# A minibinder interface with a plasmid stabilization protein

The target is a plasmid stabilization protein from Pseudomonadota, possibly a single domain of it: MRVRLSRRAETDLIEITDFIALDNSERASEFEDGLLEHAHKIAQAPLGYVERPELKKGIRSCAHGAYVIFFTIDDQGVRIERILHGARDLGSSRDSVAPRTSDAELL

The starting design is a 68-residue minibinder: RKYRLRRRRRKPLSPAERARLERDRALTRFLRYYTLAAYLNNGGKGAPPVVARLLAYDDDDDVEIEKV

In silico complex, binder last:
């Protein structure tokens, strides 16, 4: 099945790779390569991924390291809608009572 | 590397569109550590309104992936 990115997903990816590149430009390039390869893997069997209808009709999600890939399926194939940071491997603050304002500014 | 994003020229954004994009980017960076984590830790239930807002914007502007 075809796969492409929304404009917003492209912008998400650029900001992620820019952030990684502050530390290591090779890791940033590897992240982009891995993300695009994963997008094609999703397109091989897109119906096998969990639906998140409470967020948006037709949206599905897939973990990619510390990120979540959100996508839809339409008559043109798979559309990657967003690539958003999760807390999987980052030690989420669920052990904390509530997020602090300072945490919100750490982007 | 097996793939790359196809670069293309885009028409300029109106001031209103740019303001909307800038708010979206600020919210996206703000979500980095705790809003999406709270959603995922709650089994995907009670999704934060911010995540739903970030997913609600719909445009037809696609970026093709090219095989290298």
């Amino acid at each position: 099945m075809r796969v492409r990115l929304s404009r917003r997903a492209e912008t998400d990816l650029i900001e992620i790779t820019d952030f990684i590149a502050l530390d290591n430009s090779e890791r940033a390039s590897e992240f982009e390569d891995g993300l695009l390869e994963h997008a094609h893997k999703i397109a091989q069997a897109p119906l096998g991924y969990v639906e998140r209808p409470e967020l948006k009709k037709g949206i599905r999600s897939c973990a990619h390291g510390a990120y979540v890939i959100f996508f839809t399926i339409d008559d043109q194939g798979v559309r990657i809608e967003r690539i958003l940071h999760g807390a999987r491997d980052l030690g989420s603050s669920r052990d904390s009572v509530a997020p602090r304002t300072s945490d919100a500014e750490l982007l | 590397r097996k793939y790359r994003l196809r670069r293309r020229r885009r028409k300029p954004l109106s001031p209103a569109e740019r303001a909307r994009l800038e708010r979206d980017r600020a919210l996206t960076r703000f979500l980095r550590y705790y809003t999406l984590a709270a959603y995922l830790n709650n089994g995907g239930k009670g999704a934060p309104p911010v995540v739903a807002r970030l997913l609600a914007y719909d445009d037809d502007d696609d970026v093709e992936i090219e095989k290298v």

The site spans several target surfaces. Target Leu5, Leu36 and His40 receive the binder's two short strands. A charged patch including target Arg8, Asp12, Glu15 and Arg82 faces its first helix, and a hydrophobic patch of target Leu55, Ile59 and Phe70 meets its second. Every structure and binding outcome here comes from computation rather than experiment. Each variant carries mutations in the binder and is compared with the incumbent, the best design so far.

## The helices near target Leu55 and Val68

Leucine in place of Ala47 leaves predicted affinity essentially unchanged. The alanine, in the second helix, only grazes target Leu55, and the leucine finds no lasting partner in a shifted pose. The starting design remains the incumbent.

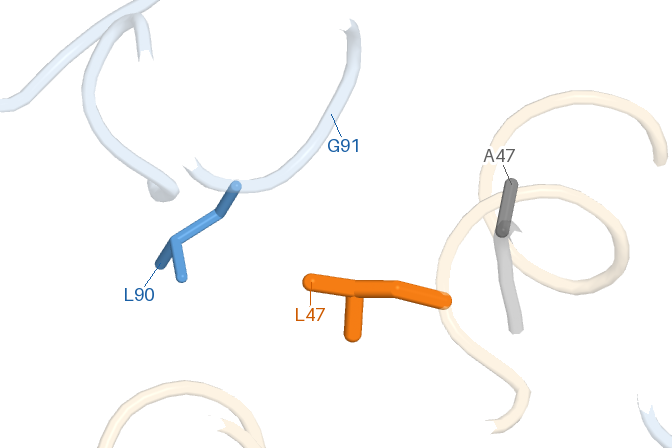
Leucine in place of Ala47 near target Leu90 and Gly91, with the old binder laid onto the new pose, the old side chain gray, the new one orange and target residues blue. Each close-up shows one of several predicted models, with close polar atoms joined by dashes; the text goes by what most predictions agree on, which may be fewer bonds.

With tyrosine in place of Leu40, predicted affinity again holds level. The leucine packs on target Val68 from the first helix, whereas the ring scarcely reaches it, suggesting that this contact contributes little.

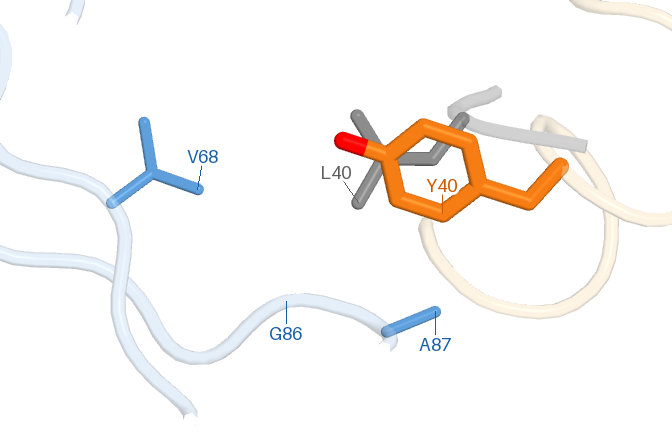
Tyrosine in place of Leu40 near target Val68, Gly86 and Ala87, with the old binder laid onto the new pose.

A variant combines leucine in place of Arg4, tyrosine in place of Phe30 and glutamate in place of Tyr39, and predicted affinity decreases. The first two original residues hardly meet the target, but Tyr39 packs on target Arg52, Glu54 and Leu55 and hydrogen-bonds to Glu54. No replacement makes a steady contact. Trading that ring for a negative charge near target Glu54 is a plausible cause, though it is not tested alone.

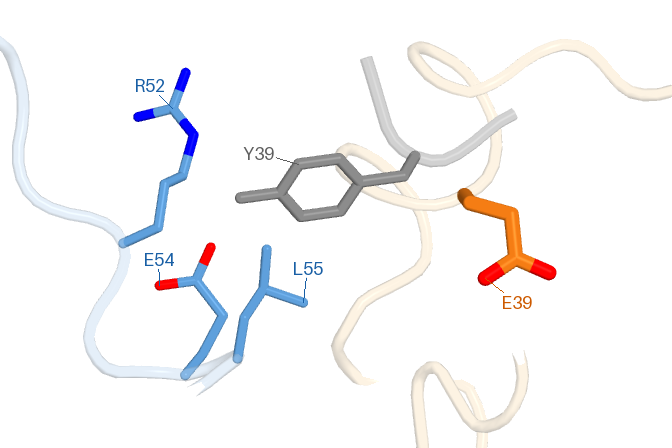
Glutamate in place of Tyr39, with target Arg52, Glu54 and Leu55.

## The binder's amino terminus

Asparagine in place of Arg1, alanine in place of Arg10 and phenylalanine in place of Tyr34 together make little difference to predicted affinity. Position 1 exchanges packing on target Asp33 for a hydrogen bond to target Ser29. Position 10 gives up a salt bridge with target Glu10 but also removes a positive charge beside target Arg7, effects that may cancel. Neither ring at position 34 engages the target.

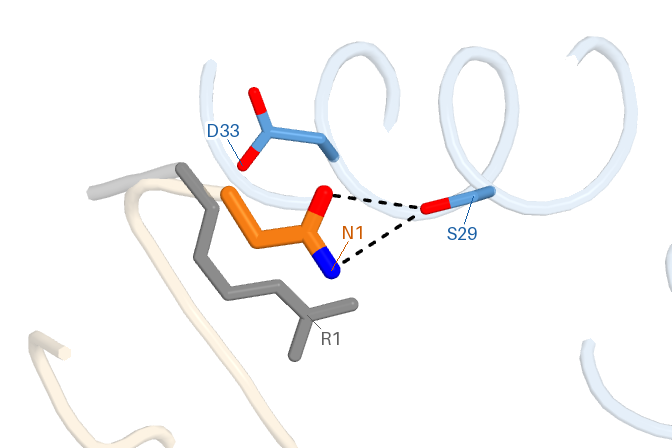
Asparagine in place of Arg1, with target Ser29 and Asp33.

Proline in place of Tyr3 decreases predicted affinity sharply, and the complex can no longer be modelled with confidence. The tyrosine lies in the first strand, against target Leu36, Glu37 and His40. Proline lacks both the broad aromatic face and the backbone hydrogen that strands use for pairing, so it may disturb packing and fold alike.

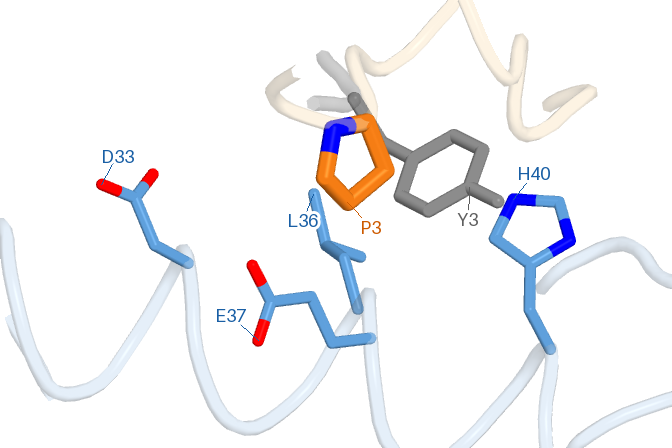
Proline in place of Tyr3, with target Asp33, Leu36, Glu37 and His40.

## The charged patch and its periphery

Predicted affinity decreases with glutamate in place of Asp24, histidine in place of Arg25 and valine in place of Leu54. Asp24 forms a salt bridge with target Arg82, which the longer glutamate fails to keep. Arg25 bridges to target Asp12 and Glu15, whereas histidine rests on target Phe19 in a shifted pose. Valine retains the backbone hydrogen bond to target Arg82 and packing on target Leu84, but stops packing on the arginine. Broken charge pairs probably matter, although the mutations cannot be separated.

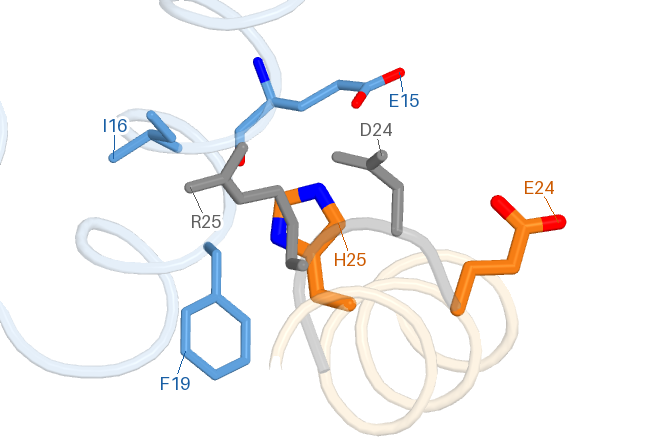
Histidine in place of Arg25 and glutamate in place of Asp24 near target Glu15, Ile16 and Phe19, with the old binder laid onto the new pose.

Tryptophan in place of Tyr57 has no appreciable effect on predicted affinity. Either ring packs on target Arg8 from this loop, and the larger one reaches no additional partner.

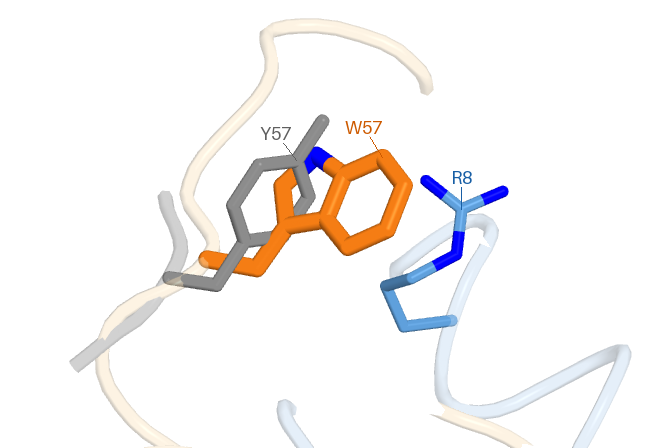
Tryptophan in place of Tyr57, with target Arg8.

For arginine in place of Ala47, predicted affinity is much as before. Like leucine, it makes no steady contact with the target, so this position appears tolerant of both size and charge.

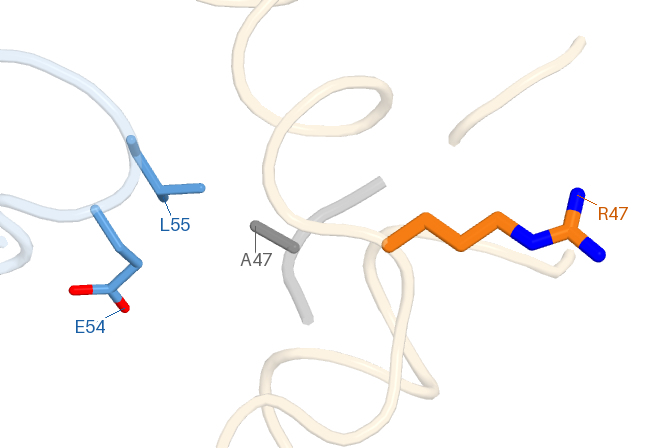
Arginine in place of Ala47, with target Glu54 and Leu55.

Asparagine in place of Arg10 keeps predicted affinity about level, and the starting design is still the incumbent. The attraction to target Glu10 and the close approach to target Arg7 both disappear. As with alanine, this suggests that the arginine offers little net benefit.

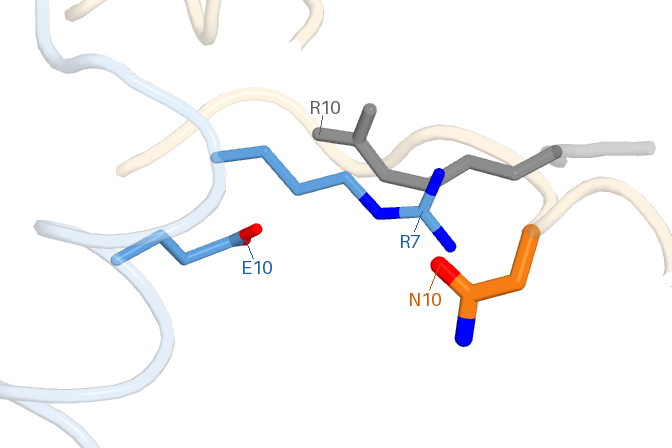
Asparagine in place of Arg10, with target Arg7 and Glu10.

## The hydrophobic patches and strand edge

When the binder carries arginine in place of Lys11, methionine in place of Leu36 and tryptophan in place of Pro48, predicted affinity increases, and this variant becomes the incumbent. Position 11 stays clear of the target. Leu36 packs on target Val68, Leu84, His85 and Gly86, while the methionine only brushes target Leu90 as the pose shifts. The tryptophan packs on target Leu55, where proline has no steady contact, and binder Val51 now reaches target Phe70. Fuller coverage of this hydrophobic patch could explain the gain, but no single mutation can be credited.

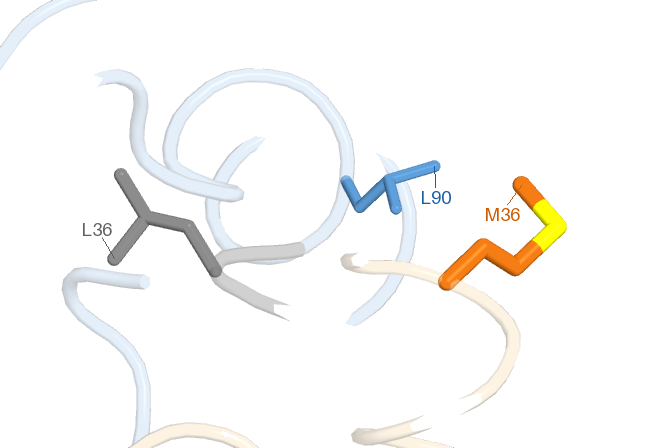
Methionine in place of Leu36 near target Leu90, with the old binder laid onto the new pose.

Threonine in place of Tyr3, tryptophan in place of Asp24 and asparagine in place of Tyr33 bring a large decrease in predicted affinity, with no reliable pose. Tyr33 merely skims target Phe19, but Tyr3 covers target Leu36, Glu37 and His40, and Asp24 now bridges to both target Arg8 and Arg82. Losing either the ring or the charge might be responsible.

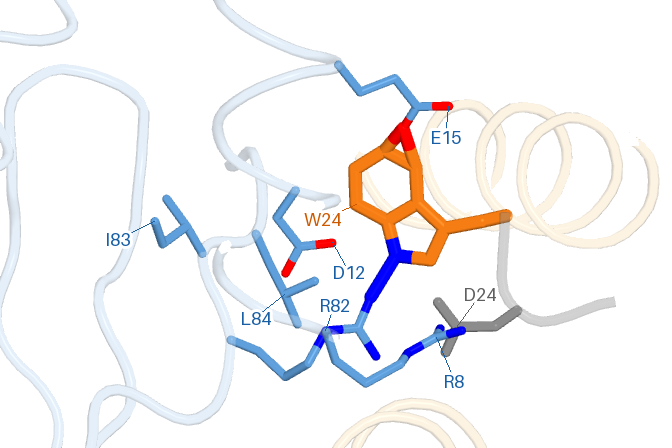
Tryptophan in place of Asp24, with target Arg8, Asp12, Glu15, Arg82 and Leu84.

With tyrosine in place of Asp58, leucine in place of Asp59 and valine in place of Ile65, predicted affinity decreases. Tyr58 packs on target Arg79 but forfeits the aspartate's salt bridges to target Arg8 and Arg79. Leu59 keeps a backbone hydrogen bond to target Arg79 and adds packing on target Arg7. In the second strand, the smaller valine gains a backbone hydrogen bond to target Val3 and still packs there and on target Leu36, but loses target Arg4, Leu5 and His40. Reduced charge pairing and thinner packing may both contribute.

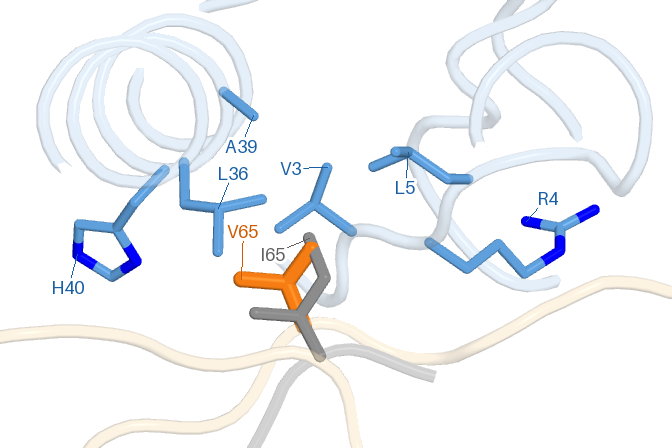
Valine in place of Ile65, with target Val3, Arg4, Leu5, Leu36 and His40.

Predicted affinity decreases steeply with glutamine in place of Gly44, alanine in place of Val51 and proline in place of Leu55, and the binder's placement becomes uncertain. Gly44 has no steady contact, while Val51 packs on target Leu55 and Phe70. The binder's Leu55 sits against those same residues and target Lys56, Ile59 and Arg82, with a backbone hydrogen bond to Lys56. The combination probably strips hydrophobic cover from the patch, and proline may also distort the helix.

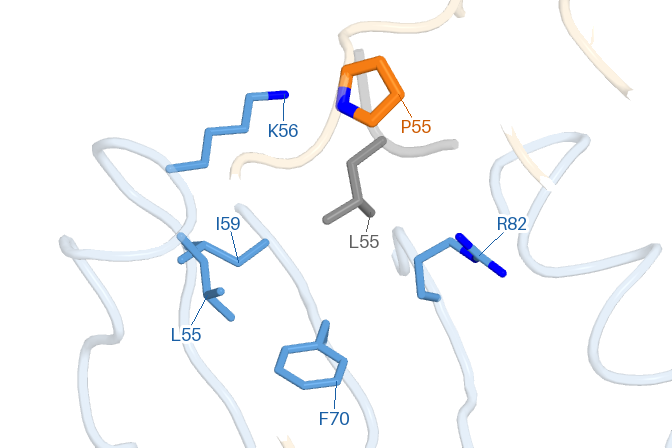
Proline in place of binder Leu55, with target Leu55, Lys56, Ile59, Phe70 and Arg82.

## The first helix and neighbouring positions

Alanine in place of Arg25 decreases predicted affinity. The arginine packs on target Thr11 and bridges to target Asp12 and Glu15, whereas alanine barely reaches Glu15. Together with the histidine variant, this suggests that a long, positive side chain is worth having despite the nearby target Arg82.

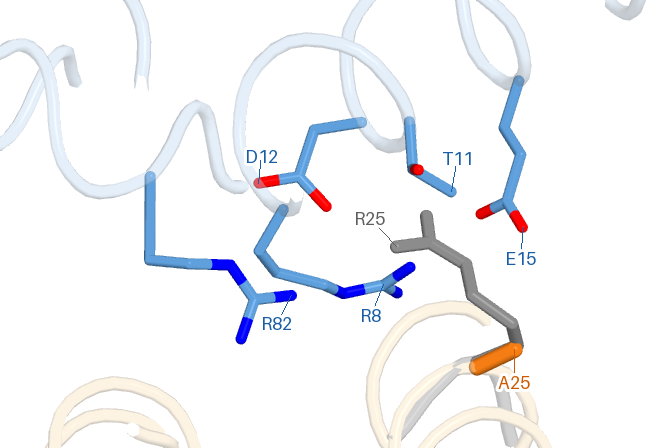
Alanine in place of Arg25, with target Arg8, Thr11, Asp12, Glu15 and Arg82.

Leucine in place of Tyr34 increases predicted affinity and is carried forward in the new incumbent. Neither side chain has a steady target contact, although binder Tyr39 gains packing on target Arg88. The effect may be indirect, through the seating of the helix, but the contacts do not settle it.

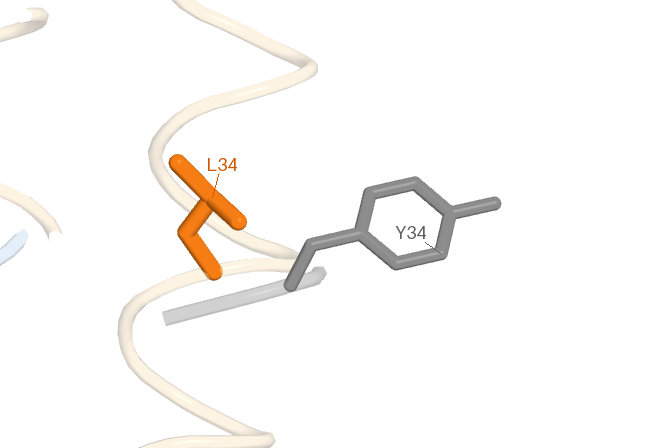
Leucine in place of Tyr34, with no target residue close enough to be drawn.

Serine in place of Asp24 produces a large decrease in predicted affinity. Salt bridges to target Arg8 and Arg82 give way to a hydrogen bond to Arg8, and binder Arg25 loses its bridge to target Asp12. Since glutamate also fails to keep the Arg82 bridge, the position seems to need both the charge and the short reach of aspartate.

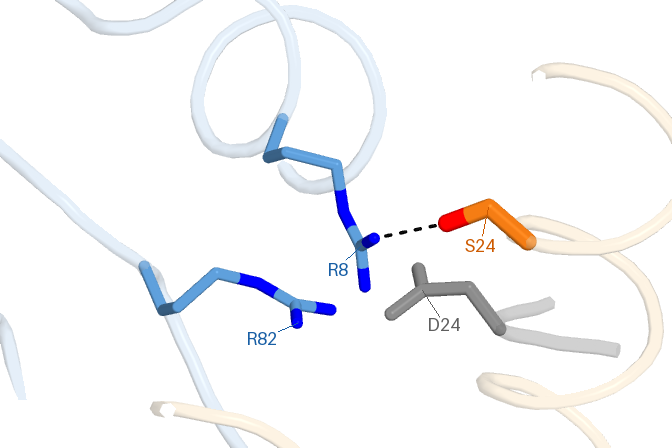
Serine in place of Asp24, with target Arg8 and Arg82.

With alanine in place of Gly46, predicted affinity decreases. Neither residue engages the target, though binder Tyr39 loses its packing on target Arg88 and binder Thr35 moves from target Ala87 to Leu90. Glycine may permit a backbone shape that alanine disfavors, but direct contacts offer no explanation.

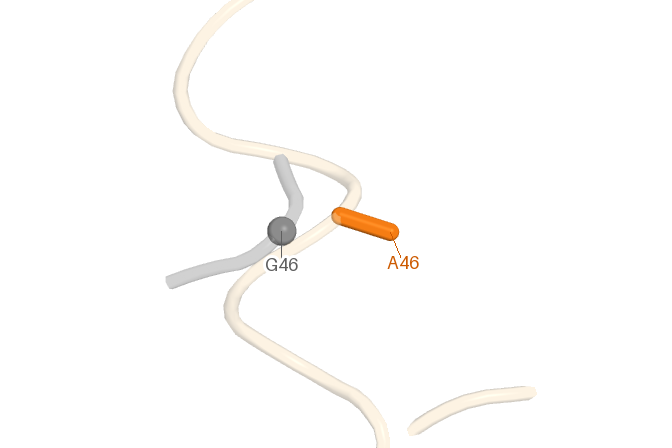
Alanine in place of Gly46, with no target residue close enough to be drawn.

Tyrosine in place of Arg10, serine in place of Asp24 and alanine in place of Val63 decrease predicted affinity greatly, leaving no trustworthy pose. In the incumbent, Arg10 lies against target Arg7, while Val63 pairs its backbone with target Leu5 and packs on target Leu5 and Glu10. The serine is very costly on its own, so the contribution of the other two mutations remains unknown.

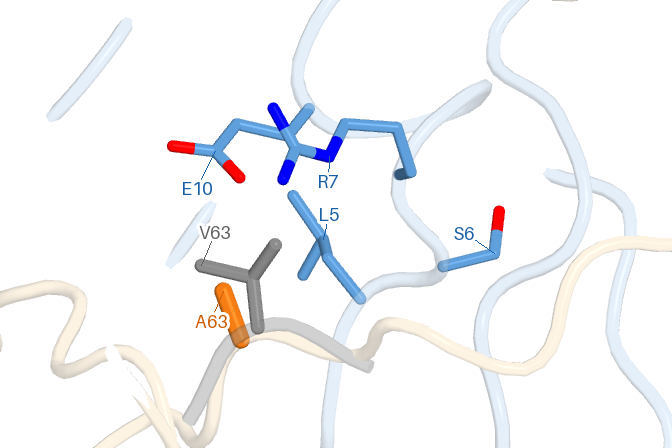
Alanine in place of Val63, with target Leu5, Ser6, Arg7 and Glu10.

## The interface as a whole

The best design carries arginine in place of Lys11, leucine in place of Tyr34, methionine in place of Leu36 and tryptophan in place of Pro48. Its predicted affinity is far above that of the starting design, and its interface is modelled with confidence. Here Met36 packs on target His85 and Leu106, and Trp48 on target Leu55 and Leu90.

Its sequence is: RKYRLRRRRRRPLSPAERARLERDRALTRFLRYLTMAAYLNNGGKGAWPVVARLLAYDDDDDVEIEKV

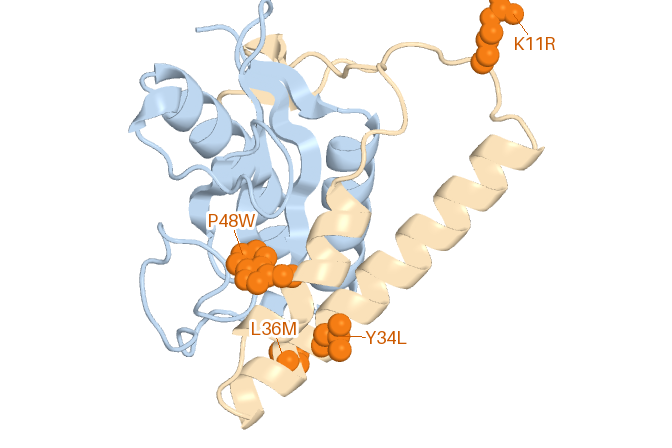
The whole final complex, with the target pale blue, the binder pale orange and side chains that differ from the start as orange spheres.

The predictions favor a binder that matches the charged patch closely, with aspartate at position 24 for target Arg8 and Arg82, and arginine at 25 for target Asp12 and Glu15. They also favor tyrosine at 3 against target Leu36, Glu37 and His40. Variants with several mutations lend more tentative support to hydrophobic side chains at binder positions 48, 51 and 55 around target Leu55 and Phe70, isoleucine at 65, aspartate at 58 and a ring at 39. Away from direct contact, leucine is preferred to tyrosine at 34 and glycine to alanine at 46, while positions 10, 40, 47 and 57 tolerate the single mutations tried. The predictions argue against neutralizing positions 24 or 25, shrinking the hydrophobic contacts, and placing proline in the first strand or, probably, at binder position 55.